# Nanobody substitutions at the interface with a DUF2383 protein

The target was an archaeal DUF2383 domain-containing protein.

Target sequence: MALVLRTTSQIISHHAELERRSAEEYRALAERHPGHMDVFNRLADENNRHMARVERAYRFGVTDAYEVGITSTQLDPGDYALAGFSGESLEEDVATALRNEETVIRFCLDAAKTSGELLPDLPDTFDYLVKRKMKRVELLRSLT

Starting nanobody, numbered sequentially rather than by an antibody scheme: EVQLVESGGGLVQAGGSLRLSCVASGIDLDNHMIAWYRQPPGNERDWVATILGDVTLYADSVKGRFTVSRDNAKNTLYLQMNSLEPEDTATYYCWDVSNPIWGQGTLVTVSS

Structure prediction before any mutation:
Amino acid sequence: MALVLRTTSQIISHHAELERRSAEEYRALAERHPGHMDVFNRLADENNRHMARVERAYRFGVTDAYEVGITSTQLDPGDYALAGFSGESLEEDVATALRNEETVIRFCLDAAKTSGELLPDLPDTFDYLVKRKMKRVELLRSLT
Amino acid sequence: EVQLVESGGGLVQAGGSLRLSCVASGIDLDNHMIAWYRQPPGNERDWVATILGDVTLYADSVKGRFTVSRDNAKNTLYLQMNSLEPEDTATYYCWDVSNPIWGQGTLVTVSS
């Protein structure tokens, strides 16, 4: 069992898992906090678009040689664990969402550095995501 | 316990410059997403800039005039504000996204 992400394909797959889980959590927050459901559903929709954007960039940039390459820096999925939501209040759920947004942003920054070794165009895609996710942080902050 | 303390505010004439400081304790700034906000008198807090690692983002209203930097040895974040205008008058805050508690802020007054 690989405890770390060693290939660009593994990095992209883990990014997709983070985005998918984040989208699922935002859908749950939309149901729990119906006064803000439009905001939370927009965030979930954007998670899906970010996942698709990275997967598309990977597919169009990859060659056979790059698919088997091992990065010089390995990422540990455990360093990017998302916190669970308590559901006790909007304020607590927003604080958790903010922490999770920071975690995903940090993964994207680290993935940009690591994937650029093998797929030089992939870092621009992660940098775009980071800039978009920073705007999500402002949106979340405004709810409380 | 996480604390972010803003300082460096004051009175400055339009066109002038000022550098604000945000001293952190309880966290390492290079691993945290920190944002500068400002609250003009009688108005809501407005986002100014964000830094995480080596990535910075700026609000359109301050882009090209304001620069965020970090000194990891002093665990201090700086906001360099140039070409100041009266509309930049506000109380300025630094804010840790992971610990979203507002401090006292530092008042910047820009006179014409």

All structures and effects on binding were computed, not measured, with each outcome reflecting how a structure prediction model scored the interface.

## CDR3 and accompanying loop positions

The first design, N31S/S98N, was far inferior to the starting baseline by the score. In the binder, Ser98 of CDR3 had hydrogen-bonded to target Glu102, which Asn31 of CDR1 only grazed. The variant could not be placed reliably on the target. Disruption of the serine's bond was a plausible cause, although the two substitutions were not separated.

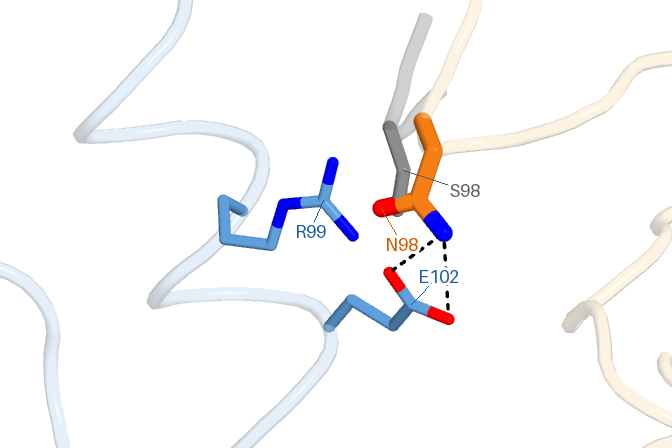
S98N near target Arg99 and Glu102, with the old side chain in gray, the new one in orange and target residues in blue. Each close-up shows one of several predicted models, with close polar atoms joined by dashes; only those that persist from model to model count as bonds in the text.

S98R alone also scored as far inferior to the baseline. It replaced the small hydroxyl partner of target Glu102 with a long, positive side chain, and no dependable binding mode emerged. Arginine can pair with glutamate in principle, so the result suggested that fit mattered more here than complementary charge.

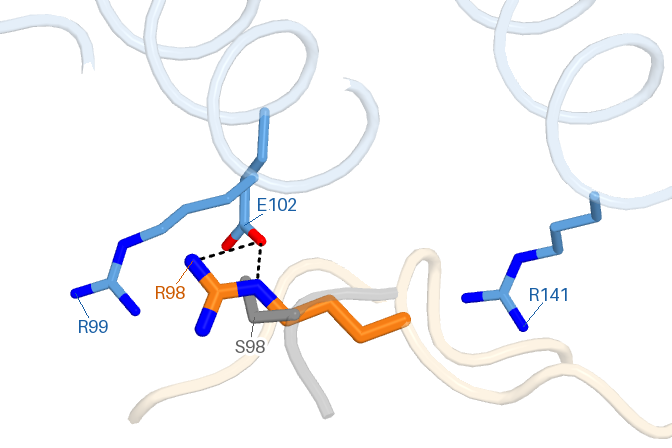
S98R with target Arg99, Glu102 and Arg141.

P100M was superior by the score and became the baseline. Pro100 in CDR3 had scarcely reached target Ala95 and Leu98, whereas methionine rested against both. Its longer nonpolar side chain probably covered this hydrophobic patch better, outweighing a lost contact between binder Met33 and target Met134.

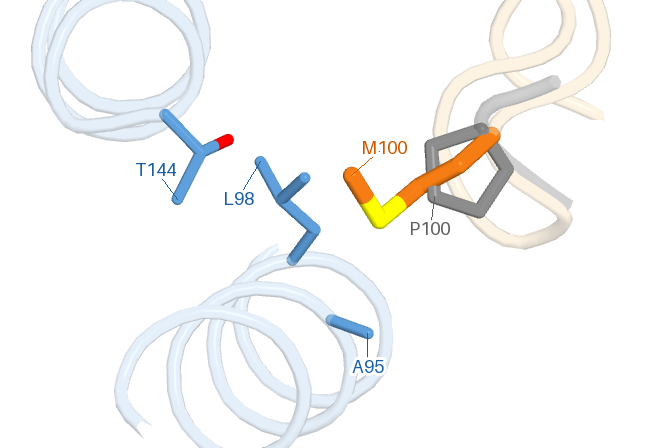
P100M beside target Ala95, Leu98 and Thr144.

Against this new baseline, L57Y/V97Y proved far inferior. Binder Leu57 had lain against target Lys131, Met134 and Lys135, and binder Val97 against target Leu98 and Val137. With both enlarged to tyrosine, the modelled complex became uncertain. Either ring might have crowded the helical surface.

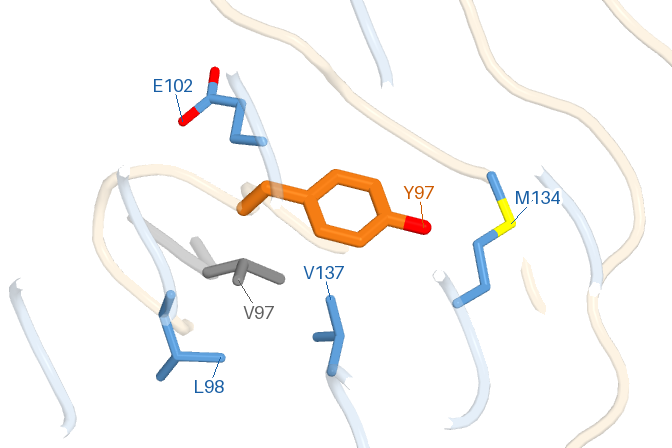
V97Y among target Leu98, Glu102, Met134 and Val137.

V55T left the score essentially unchanged and was not retained. Val55 in CDR2 had touched target Leu109 and Val130, while the similarly shaped but more polar threonine kept only the Leu109 contact. The contact with Val130 therefore appeared dispensable.

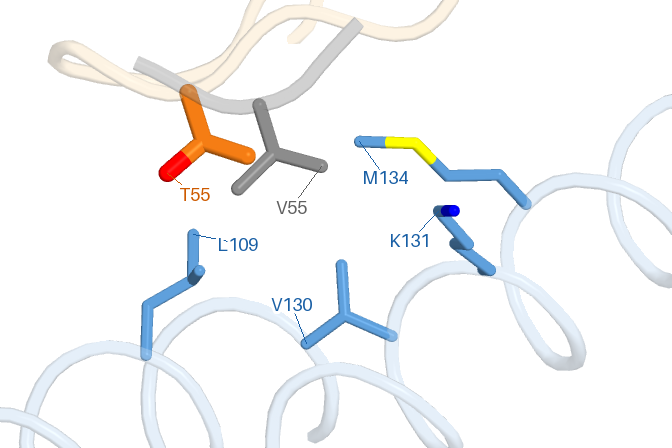
V55T with target Leu109, Val130, Lys131 and Met134.

The score rated M100D far inferior to the baseline. It removed the methionine that covered target Ala95 and Leu98, leaving no trustworthy predicted arrangement. Aspartate is short and costly to strip of water, so this result, like the gain over proline, pointed to a preference for nonpolar reach at binder position 100.

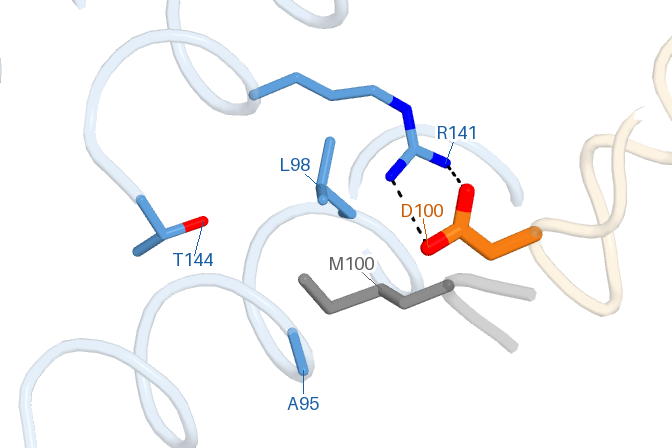
M100D near target Ala95, Leu98, Arg141 and Thr144.

## CDR1 and CDR2 along the Glu102 to Leu109 helix

Combining M33F/V55E gave a design far inferior by the score. Binder Met33 had formed a backbone hydrogen bond to target Glu102 and nestled against Glu102, Ile105 and Val137, while binder Val55 met target Leu109 and Val130. The variant's position on the target was unresolved. A rigid ring at 33 or a charge beside nonpolar residues at 55 could each have been responsible.

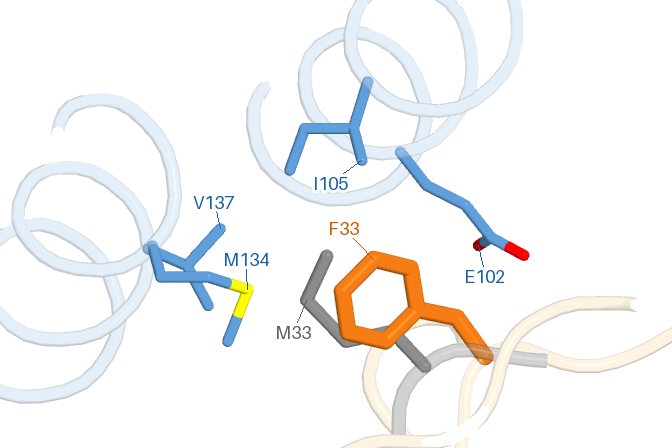
M33F among target Glu102, Ile105, Met134 and Val137.

On its own, M33G was likewise far inferior. Glycine left no side chain to fill the space beside target Ile105 and Val137, and no reliable complex was predicted. Because glycine can still form backbone hydrogen bonds, lost packing or added loop flexibility seemed the likely cause.

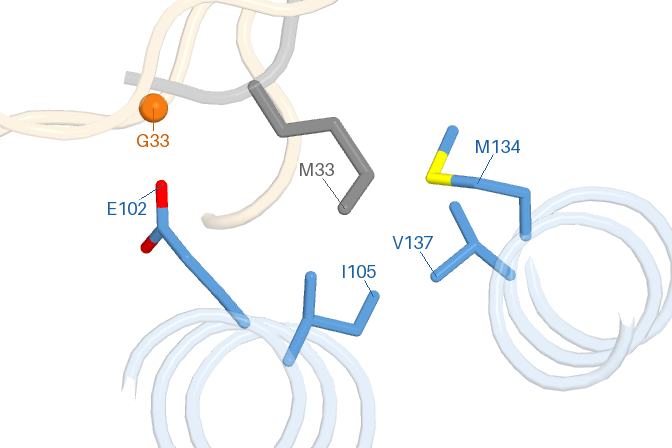
M33G with target Glu102, Ile105, Met134 and Val137.

M33L/G53Q scored as superior, and both substitutions joined P100M in the baseline. Binder Leu33 stayed against target Glu102 and Ile105 but lacked the backbone hydrogen bond and the Val137 contact. Neither glycine nor glutamine at binder position 53 touched the target consistently.

The binder also shifted. Its framework Tyr37 gained packing and a hydrogen bond to the backbone at target Met134, and its Arg45 met target Glu138. In exchange, binder Tyr37, Thr50 and Leu52 lost their packing against target Arg141, Met134 and Ile105, respectively. The gain may have come from this reseating, but could not be assigned to either substitution.

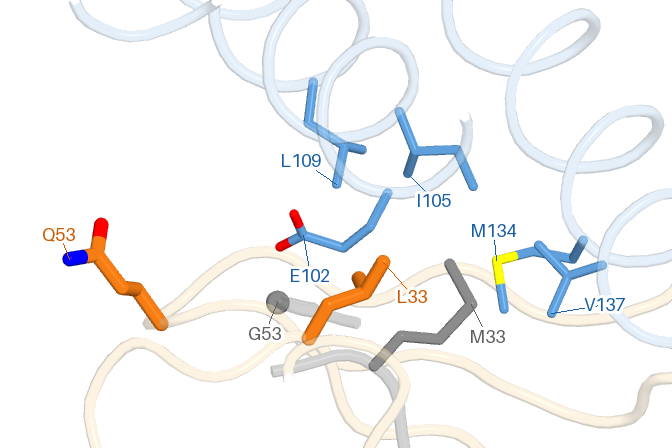
M33L/G53Q with target Glu102, Ile105, Leu109, Met134 and Val137.

L52M was comparable to that baseline by the score, so leucine stayed. Binder Leu52 had contacted target Arg106 and Leu109, and methionine additionally reached Glu102 and Ile105. As the binder moved, its Leu33 gained a backbone hydrogen bond to target Glu102 and contacts with Met134 and Val137. However, the new framework contacts of Tyr37 with target Met134 and Arg45 with target Glu138 disappeared. The gains and losses apparently cancelled.

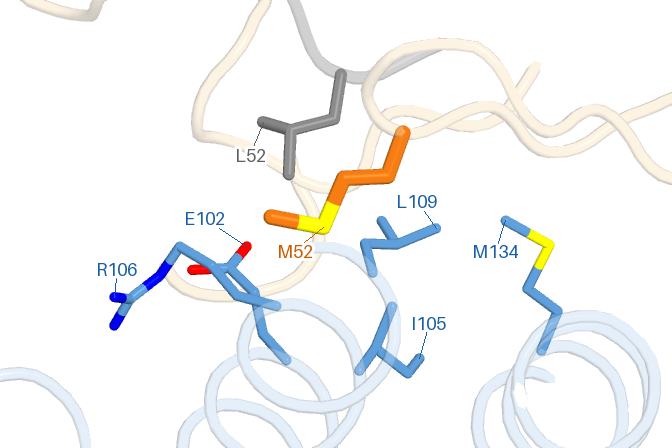
L52M beside target Glu102, Ile105, Arg106, Leu109 and Met134.

With L33I/L52A, the design was far inferior by the score. Binder Leu33 had covered target Glu102 and Ile105, and binder Leu52 the adjoining Arg106 and Leu109. Replacing both left no convincing docked structure. Isoleucine branches closer to the backbone and alanine is much shorter, so either could have disturbed packing along this helix.

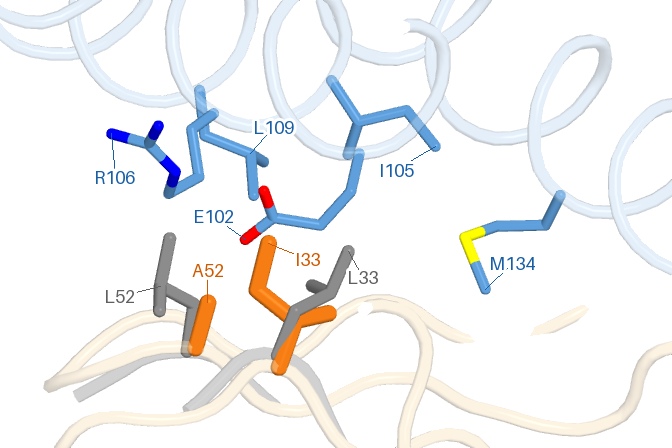
L33I/L52A laid onto the earlier design's pose, with target Glu102, Ile105, Arg106, Leu109 and Met134.

L33F/T50L also came out far inferior. It enlarged both binder Leu33, already against target Glu102 and Ile105, and binder Thr50, which only brushed target Met134. The prediction did not settle on a credible orientation. Crowding was possible, but phenylalanine at 33 had again arrived with another substitution, leaving its own effect unknown.

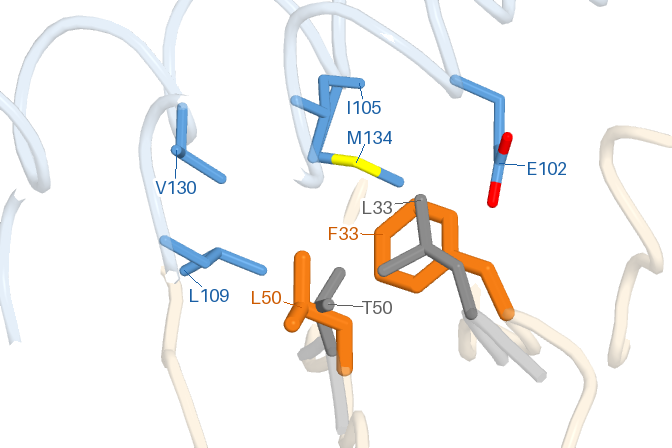
L33F/T50L laid onto the earlier design's pose, with target Glu102, Ile105, Leu109, Val130 and Met134.

By the score, L52S was far inferior to the baseline. Serine hardly reached target Arg106 and Leu109, against which leucine had packed. Binder Tyr37 lost its hydrogen bond to target Met134, binder Arg45 left target Glu138, and binder Asp46 lost a salt bridge with target Lys135. New contacts from binder Leu33, Val55 and Leu57 did not compensate, suggesting that bulk at 52 helped seat the wider interface.

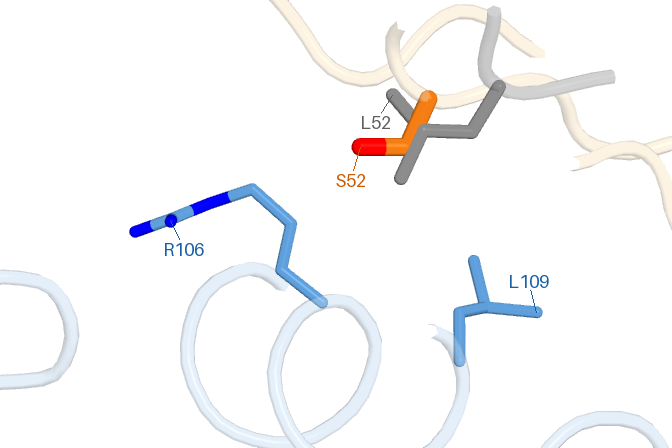
L52S next to target Arg106 and Leu109.

L52Y produced a superior score and was carried into the baseline. Tyrosine lay against the same target residues as leucine, Arg106 and Leu109, so the contacts alone did not explain the gain. Its broad ring may have covered the target leucine and the arginine's aliphatic stem more fully, consistent with the tolerance of methionine and the poor result with serine.

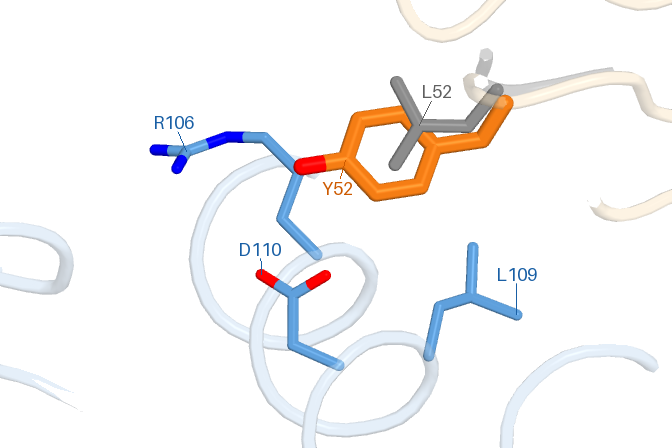
L52Y with target Arg106, Leu109 and Asp110.

## Positions facing the Asp127 to Arg141 helix

L57Y, now tested alone, was far inferior by the score. Binder Leu57 had by this stage rested against target Asp127 and Val130, whereas tyrosine contacted Met134 and Lys135 and hydrogen-bonded to the latter. The binder shifted, and its Tyr37 gave up its hydrogen bond to target Met134 and its packing against Met134 and Glu138, engaging Arg141 instead. Binder Leu33 gained a backbone hydrogen bond to target Glu102. The added bonds seemingly did not repay the displacement.

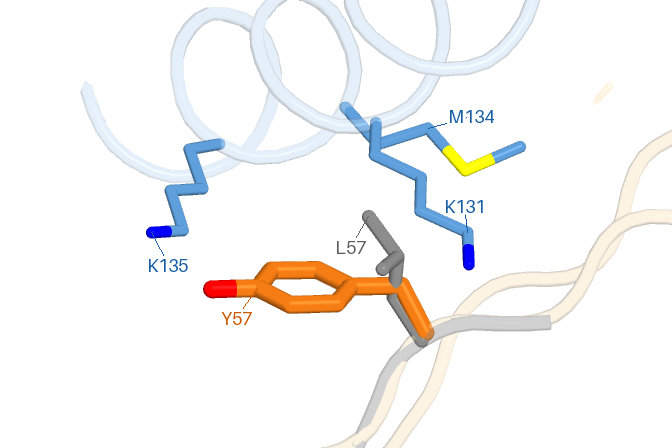
L57Y with target Lys131, Met134 and Lys135, the old binder laid onto the new pose.

The T50N/W95K design scored as far inferior too. Binder Trp95 had spanned target Val137, Glu138 and Arg141, but lysine kept only Arg141, bringing positive charges together. Binder Asn50 hydrogen-bonded to the backbone of target Met134, a residue that threonine had only skimmed. Amid other changes in the shifted complex, binder Tyr37 left target Met134 and hydrogen-bonded to Glu138, and binder Leu33 exchanged target Ile105 for Val137. Lost aromatic packing and repulsion were plausible causes, though W95K was not isolated.

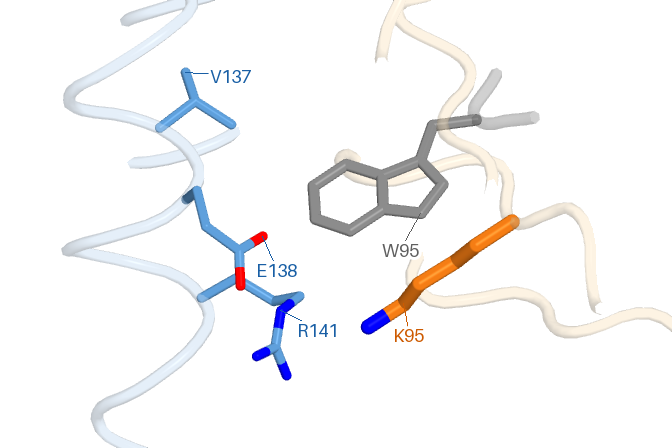
W95K against target Val137, Glu138 and Arg141.

H32K/L57G was far inferior to the baseline by the score. Binder position 32 made no persistent target contact as either histidine or lysine. Glycine at 57 gave up leucine's packing against target Asp127 and Val130 and only grazed Leu109. Binder Tyr52 and Arg45 lost their contacts with target Leu109 and Glu138, respectively. New contacts from binder Trp47 and Val55, and separation of binder Lys63 from target Lys131, did not offset this. Removing the leucine was a likely cause, but H32K could have contributed.

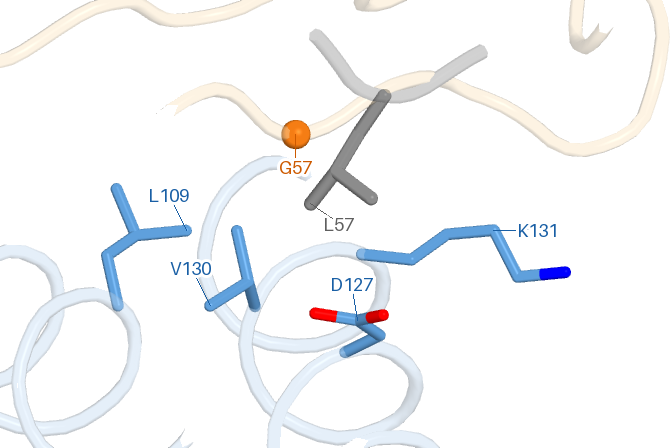
L57G with target Leu109, Asp127, Val130 and Lys131.

## The interface as a whole

The best design carried M33L/L52Y/G53Q/P100M. It was far superior to the starting nanobody by the score, and its interface was predicted with confidence.

Final sequence: EVQLVESGGGLVQAGGSLRLSCVASGIDLDNHLIAWYRQPPGNERDWVATIYQDVTLYADSVKGRFTVSRDNAKNTLYLQMNSLEPEDTATYYCWDVSNMIWGQGTLVTVSS

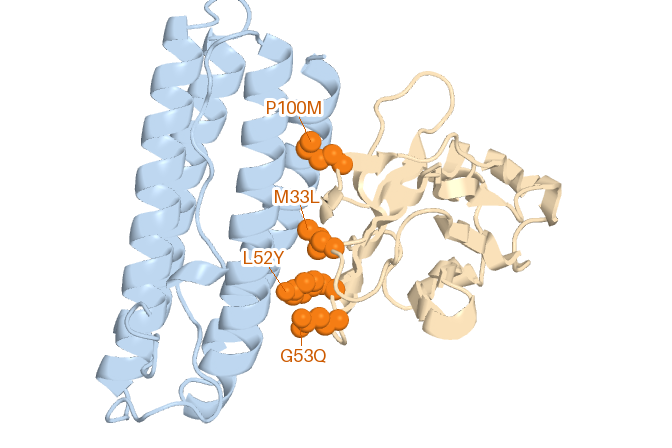
The whole final complex, with the target in pale blue, the binder in pale orange and side chains that differ from the start as orange spheres.

The predictions favored a binder that laid well-fitted, largely nonpolar side chains along the target's helices. The clearest preferences were methionine at binder position 100, over target Ala95 and Leu98, and a large residue at 52, best as tyrosine, over target Arg106 and Leu109. Leucine suited binder position 33, against target Glu102 and Ile105, although it was introduced together with Gln53. Leucine also suited binder position 57, against target Asp127 and Val130, while the small Ser98 supplied a hydrogen bond to target Glu102.

The modelled interface also drew on residues never varied alone. Binder Trp95 and Val97 covered target Val137, and binder Trp95 and Trp102 met target Arg141. Framework Tyr37, Arg45 and Trp47 engaged the target surface around Met134 and Glu138. Binder Asp46, Asp54 and Asp60 formed salt bridges with target Lys135, Lys113 and Lys131, respectively.

In the binder, the predictions disfavored arginine at 98, aspartate at 100, glycine at 33, serine at 52 and tyrosine at 57. Paired substitutions cast less certain doubt on phenylalanine or isoleucine at 33, glycine at 57, lysine at 95 and tyrosine at 97. Extra contacts or hydrogen bonds did not improve predicted binding when they came at the expense of the framework's fit against the target.